# Mutations in a nanobody designed against a PilT domain protein

The target is a PilT protein domain-containing protein from Gammaproteobacteria.

Target sequence: MYLLDTNVISELRKSGTNRLDQNVRRWAESVSAEHLYLSVITMAELEMGVLSLERRDPQQAMPLRIWLNQVVKTHFQGRILDITQNVASHYAQINVPNRVAVMDGLIAATAMANNLVVVTRNTADFPTVRAINPFEFE

Starting nanobody, numbered sequentially along the chain: QVQLVESGGGLVRTGGSLRLSCAASGSSFDMELTKWYRQAPGLQREWIATIAMAGLRSYASSVEGRFTGSRENEETVYLYLNNLEPEDTAVYYCEVLDVKTGQTYWGQGTQVTVSS

Predicted starting complex, target first:
């Protein structure tokens, strides 16, 4: 059971085999889609990226907006995890005695509350939970 | 004008296999979300598989383990039907989202018939 961070779901968006990291593709082929989850924090990060591009270049942003609203939300329906009281409790534990980055901390706390492995390009950002890097998948 | 063509249906015996294809023509678009449905006579249309993004796949419980979806390229998706049973007899349809326009398209369907 896996919780994908923003960098990983963004890599999976790349259409055509030439631009998708080969290791990420092999990892994605090795797992069942029903075992893949997103945090609402990741959805917020994706939304912020789309909104920013819409301000700069609305034409270029249109496919990304459709992808987020229709591909991601449909495919992950029922597997986008909220920030619950239990998640908030785990988040507090992560931040004492040492504070962590808010977004990474909330993603880590979501993974802890739901027994998920974080899938990320940068496992060093998630020292308190099990994390794997699909860009290094053999 | 985008046209979708399902093909690969036919008559097979119980335990047989088929490969269905869903191919787009007429304009450039990316099959980032393809869904397969089937409709048996007298029944409602049933979702059976989704192929999304870089090959993320999900299946209805009725076909999981027997059917496998794959994406060939930007314009073609396959559905491999293995260990077919008479209950799999139906017209099979693909539905494709064009992420460039937000429009969905359906094909005309391909008949699969599984004999005892």
């Amino acid at each position: 059971m896996y919780l994908l961070d923003t960098n990983v779901i963004s890599e999976l968006r790349k259409s055509g085999t030439n631009r998708l990291d080969q290791n990420v593709r092999r990892w994605a082929e090795s797992v069942s889609a029903e075992h893949l989850y997103l945090s609402v924090i990741t959805m917020a990060e994706l939304e912020m990226g789309v909104l920013s591009l819409e301000r700069r270049d609305p034409q270029q942003a249109m496919p990304l907006r459709i992808w987020l609203n229709q591909v991601v939300k449909t495919h992950f329906q029922g597997r986008i995890l909220d920030i619950t009281q239990n998640v908030a409790s785990h988040y507090a534990q992560i931040n004492v005695p040492n504070r962590v980055a808010v977004m990474d901390g909330l993603i880590a706390a979501t993974a802890m509350a739901n027994n998920l492995v974080v899938v990320t390009r940068n496992t060093a950002d998630f020292p308190t939970v099990r994390a794997i890097n699909p860009f290094e998948f053999e | 004008q985008v046209q979708l063509v399902e093909s690969g249906g036919g008559l097979v015996r119980t335990g047989g296999s088929l490969r269905l294809s869903c191919a787009a023509s007429g304009s450039s678009f990316d099959m980032e979300l393809t869904k397969w449905y089937r409709q048996a006579p007298g029944l409602q249309r049933e979702w059976i598989a989704t192929i999304a993004m870089a090959g993320l796949r999900s299946y209805a419980s009725s076909v999981e383990g027997r059917f496998t979806g794959s994406r060939e390229n930007e314009e073609t998706v396959y559905l491999y039907l293995n260990n077919l049973e008479p209950e799999d007899t139906a017209v099979y349809y693909c539905e494709v989202l064009d992420v460039k326009t937000g429009q969905t398209y359906w094909g005309q369907g391909t008949q699969v018939t599984v004999s005892s």

Nothing here is measured: all structures and effects on binding are computed predictions.

## Round 1: A to G at position 54, R to K at position 57

With G54 and K57, both in CDR2, the nanobody ranks about level with the starting design, which remains the incumbent. A54 rests against target L12 and L20 and shares a backbone hydrogen bond with L12. Glycine gives these up and bonds to target S15, while K57 gains a backbone bond to target A33 and binder M53 reaches target V72. The losses and gains may cancel.

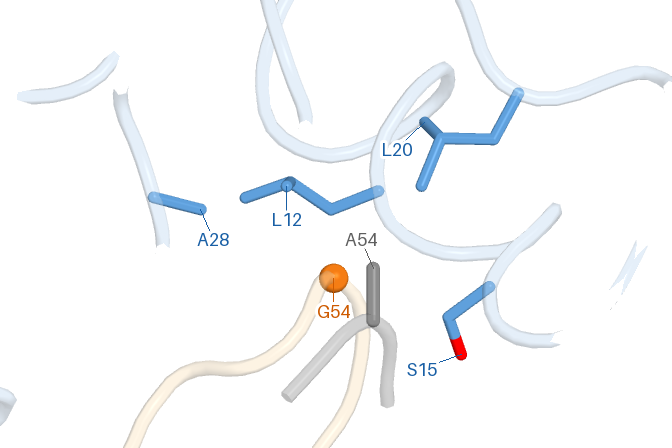
A to G at position 54, with the old side chain in gray, the new residue in orange and target L12, S15, L20 and A28 in blue. Throughout, dashed lines are the polar contacts of just the one model drawn; a bond that most other predictions lack is treated as absent in the text.

## Round 2: L to W at position 56

Tryptophan at this CDR2 position is predicted to impair binding. L56 fits against target A28, L36 and H75, whereas the mutant cannot be placed reliably on the target. The indole ring is probably too large for the space that leucine occupies.

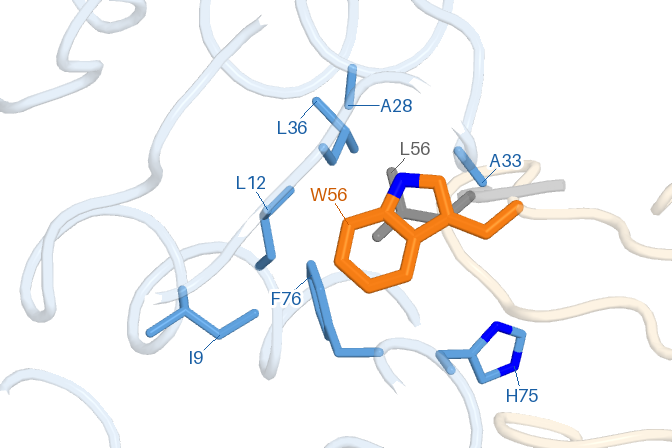
L to W at position 56, among target A28, L36, H75 and F76.

## Round 3: D to E at position 30, R to N at position 57, V to P at position 99

The variant with E30, N57 and P99 ranks far lower, and its binding mode is uncertain. D30 in CDR1 and R57 only graze the target, but V99 in CDR3 packs against target I66. Proline may distort that loop, although its effect cannot be separated from the others.

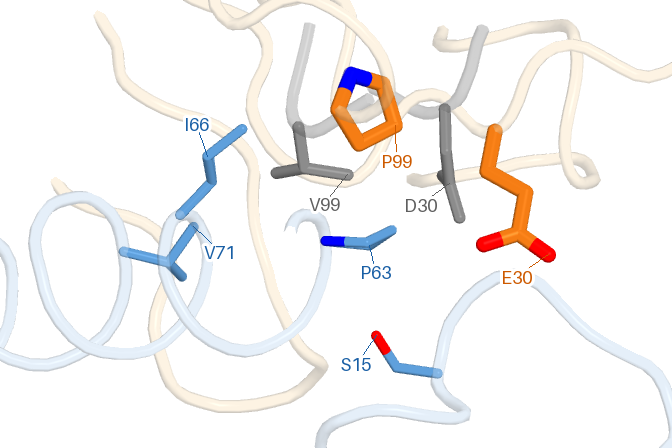
V to P at position 99 and D to E at position 30, with target S15, P63, I66 and V71.

## Round 4: E to D at position 32, G to A at position 102

Together, D32 in CDR1 and A102 in CDR3 are predicted to impair binding. E32 lightly touches target R13, S15, W67 and V71, and G102 skims target I66 and Q70. The mutant has no dependable modelled position, and these faint contacts do not explain the loss.

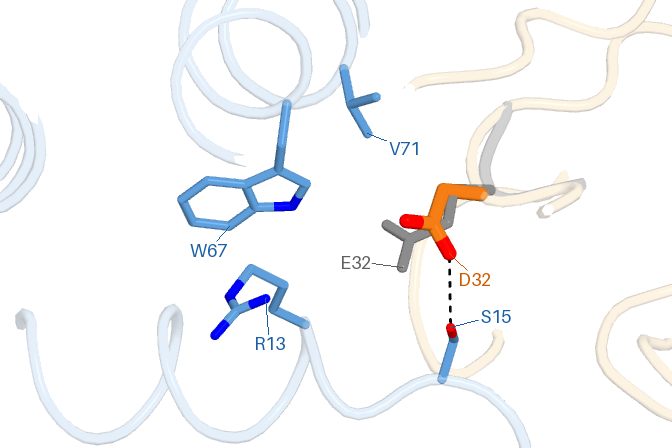
E to D at position 32, near target R13, S15, W67 and V71.

## Round 5: M to Y at position 53, R to F at position 57, S to H at position 58

Carrying Y53, F57 and H58 in CDR2, the design ranks far lower. M53 lies against a largely hydrophobic helical surface formed by target I9, L12, W67, V71 and H75, while R57 and S58 are peripheral. No convincing complex emerges. Rigid rings may fit this surface poorly, but no single mutation can be blamed.

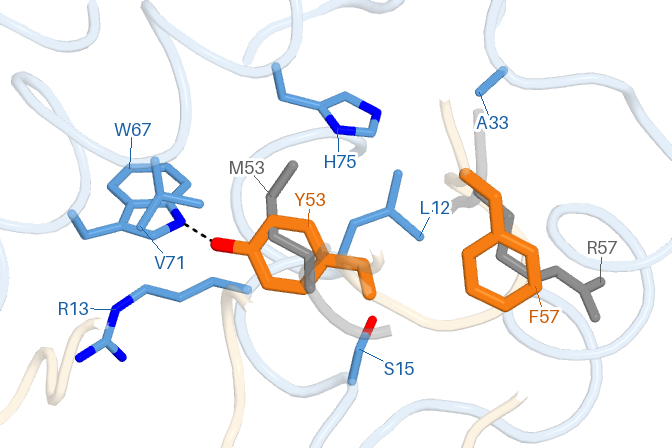
M to Y at position 53 and R to F at position 57, with target L12, A33, W67 and H75.

## Round 6: T to F at position 50, M to W at position 53

The CDR2 pair F50 and W53 is predicted to impair binding severely. T50 only brushes target H75, which M53 also contacts. Two large rings may overcrowd this region, though the mutant's placement is too uncertain to confirm it.

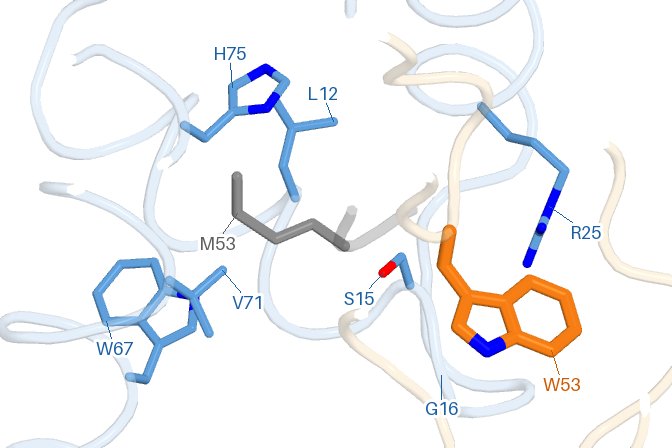
M to W at position 53, beside target L12, W67, V71 and H75.

## Round 7: D to T at position 30, M to F at position 53

With T30 and F53, the design ranks lower and has no well-defined docking. D30 scarcely reaches target S15, so the extensively packed M53 is the likelier source of the loss. Phenylalanine is also hydrophobic, which suggests that methionine's slim, flexible shape matters.

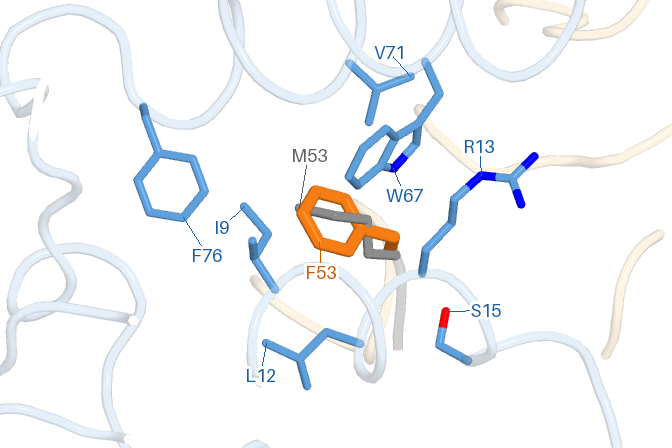
M to F at position 53, beside target I9, L12, W67 and V71.

## Round 8: R to L at position 57, V to Y at position 99

The combination of L57 and Y99 ranks far below the incumbent. R57 lies at the edge of target E29 and A33, and V99 meets target I66. The new contacts cannot be assigned. Tyrosine may be too bulky against that helix, or leucine ill suited to the polar rim.

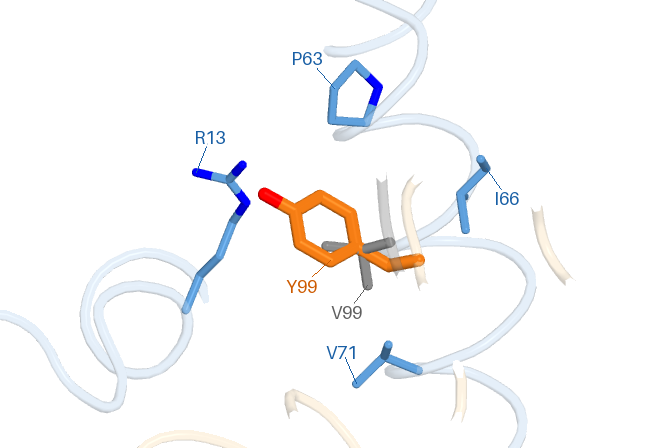
V to Y at position 99, with target R13, P63, I66 and V71.

## Round 9: A to V at position 52

Valine at this CDR2 position is predicted to improve binding, and the variant becomes the incumbent. Like alanine, it packs against target H75, but binder M53 and L56 now lose their contacts with that histidine. The branched side chain plausibly covers the ring better than a lone methyl group does.

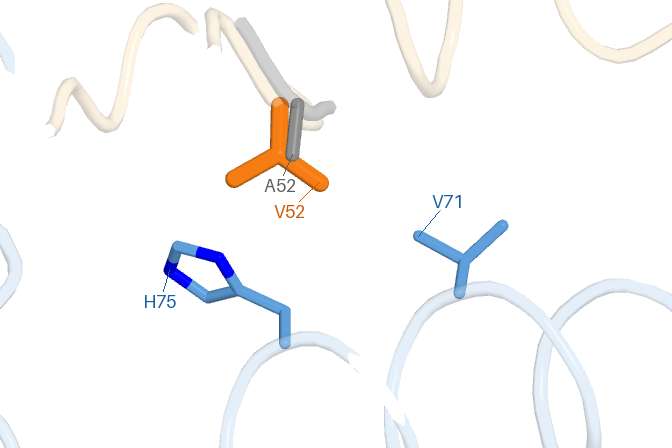
A to V at position 52, next to target V71 and H75.

## Round 10: A to F at position 54, V to L at position 99, T to A at position 101

The design bearing F54, L99 and A101 ranks far lower than the new incumbent. A54 nestles against target L12, S15 and L20, with its backbone bonded to L12. In CDR3, V99 contacts target I66, which T101 hardly reaches. Phenylalanine may not fit the tight site, but with several mutations and no reliable complex this remains conjecture.

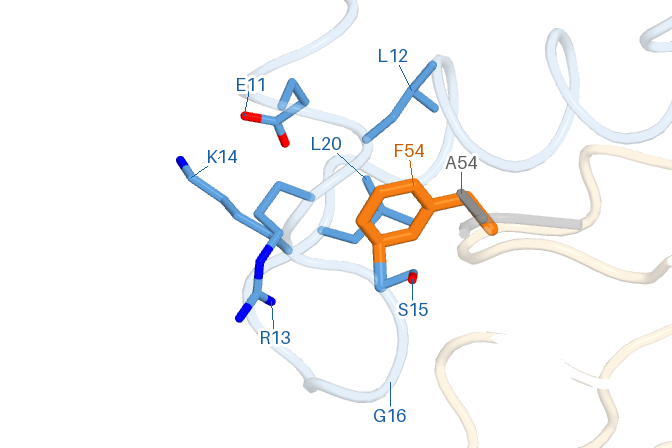
A to F at position 54, among target L12, S15, G16 and L20.

## Round 11: G to E at position 55

Glutamate at this CDR2 position is predicted to impair binding. G55 only grazes target A28, whereas E55 lies along target L20, R25, A28 and E29 and forms a salt bridge with R25. However, it brings negative charge close to target E29. Binder E32 also loses its hydrogen bond to target S15, and M53 loses target I9 and V71. These costs appear to outweigh the salt bridge.

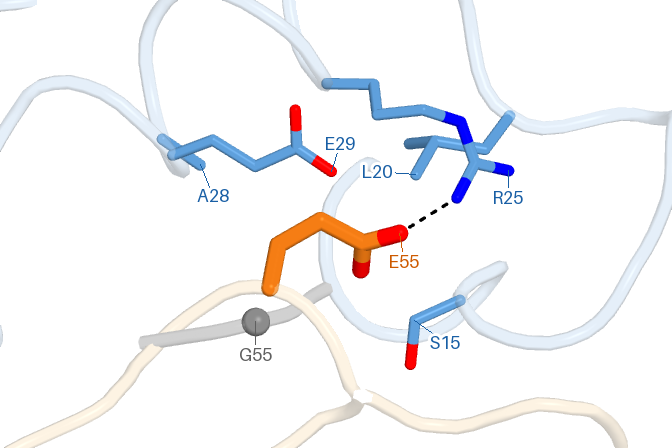
G to E at position 55, with target L20, R25, A28 and E29.

## Round 12: E to Q at position 32, G to E at position 55, K to R at position 100

With Q32, E55 and R100, the ranking is essentially unchanged and the incumbent stays. Q32 exchanges the hydrogen bond to target S15 for one to the backbone of target R13, and packs against target W67 and V71. E55 again pairs with target R25 near E29, and M53 again loses target V71. Position 100 in CDR3 remains marginal. Glutamine may be offsetting the cost of E55.

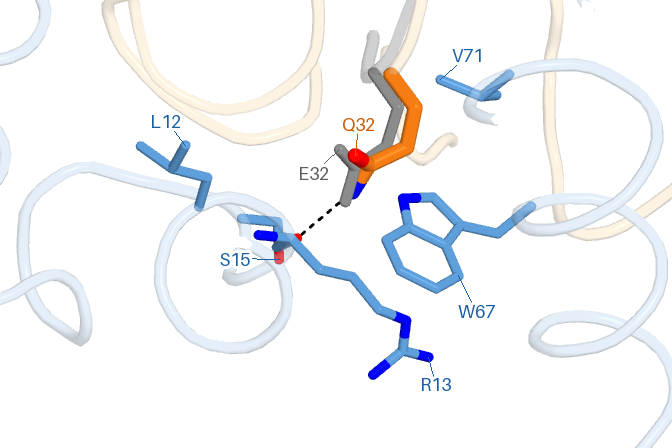
E to Q at position 32, near target R13, S15, W67 and V71.

## Round 13: R to K at position 57

K57 alone leaves predicted binding about the same and is not retained. In the incumbent, R57 rests against target E29 and hydrogen bonds to its backbone. Lysine loses both interactions but keeps the backbone bond to target A33, so the arginine side chain seems dispensable.

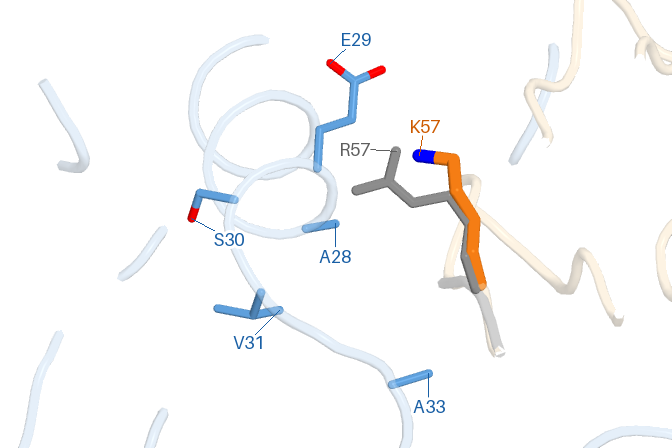
R to K at position 57, beside target A28, E29 and A33.

## Round 14: E to Q at position 32, R to K at position 57

The variant combining Q32 and K57 ranks higher and becomes the incumbent. Q32 again leaves target S15 to bond with the backbone of target R13 and lie against W67 and V71, while K57 keeps only the bond to target A33. Since K57 alone is neutral, glutamine probably supplies the gain. Its uncharged amide can donate a hydrogen bond and should tolerate hydrophobic neighbors better than a carboxylate.

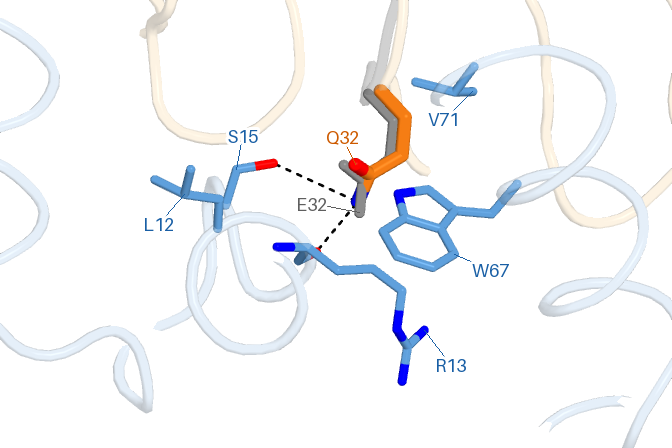
E to Q at position 32, with target L12, R13, S15, W67 and V71.

## Round 15: F to V at position 29, A to G at position 54, G to E at position 55

Together, V29, G54 and E55 are predicted to improve binding, and all are carried forward. Position 29 in CDR1 makes no stable target contact before or after. G54 gives up alanine's packing and its bond to target L12. E55 now hydrogen bonds to target S15 and lies along target R25, A28 and E29, with no salt bridge and with the like charge still nearby.

Elsewhere, binder L56 trades target A28 for H75, framework R71 meets target G16, and K57 loses its bond to target A33. Flexibility at G54 may let E55 settle more favorably than in round 11, but the individual contributions are unresolved.

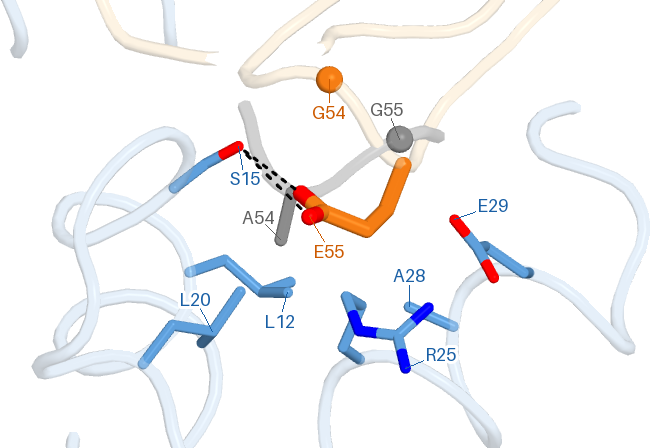
G to E at position 55 and A to G at position 54, with target L12, S15, R25, A28 and E29.

## Round 16: G to D at position 54, L to S at position 97, K to Q at position 100

With D54, S97 and Q100, the design ranks far lower and yields no trustworthy complex. L97 in CDR3 packs against target Q70, whereas G54 only skims target S15 and K100 skims target M62 and P63. Serine may forfeit the leucine's packing, and aspartate adds bulk and a second negative charge beside binder E55. Either could contribute.

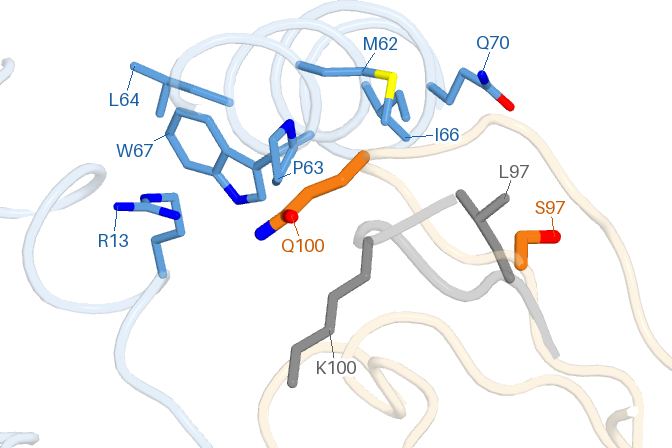
L to S at position 97 and K to Q at position 100, superimposed on the incumbent's pose, with target M62, P63, I66 and Q70.

## The final design and what the target favors

The best design is that of round 15. It ranks far above the start, has a confidently modelled interface and carries V29, Q32, V52, G54, E55 and K57.

Final sequence: QVQLVESGGGLVRTGGSLRLSCAASGSSVDMQLTKWYRQAPGLQREWIATIVMGELKSYASSVEGRFTGSRENEETVYLYLNNLEPEDTAVYYCEVLDVKTGQTYWGQGTQVTVSS

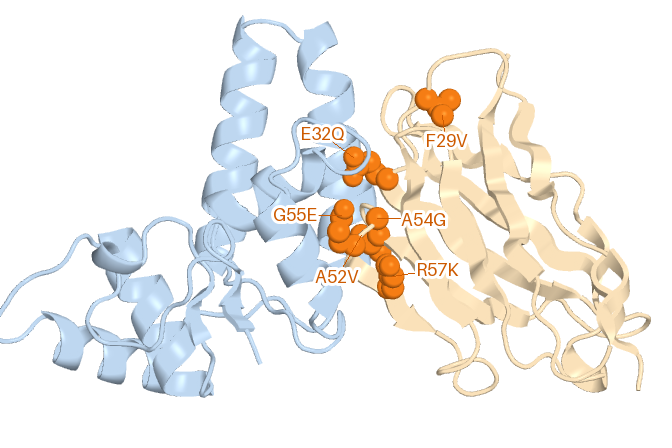
The final complex, with the target in pale blue, the nanobody in pale orange and side chains that differ from the start as orange spheres.

The predictions favor moderately sized, nonaromatic hydrophobic side chains against the target's helices. In CDR2, flexible M53 covers target I9, L12 and W67, V52 meets target H75, and L56 spans target H75 and the loop residue L36. In CDR3, L97 rests on target Q70, and V99 on target I66 and W67.

Around this core, the predictions favor hydrogen bonds to the target segment from R13 to G16. A neutral amide at binder position 32 reaches target R13, E55 and the M53 backbone engage target S15, and framework R71 and E74 bond to the backbone of target S15 and G16. Position 57 accepts arginine or lysine. E55 is favored only in a combination that includes G54, and its salt bridge alone is not enough.

The predictions argue against tryptophan at position 56. Less directly, since the evidence comes from combined mutations, they also argue against aromatic rings at position 53, bulk or charge at 54, aspartate at 32, a small polar residue at 97, and proline or larger side chains at 99.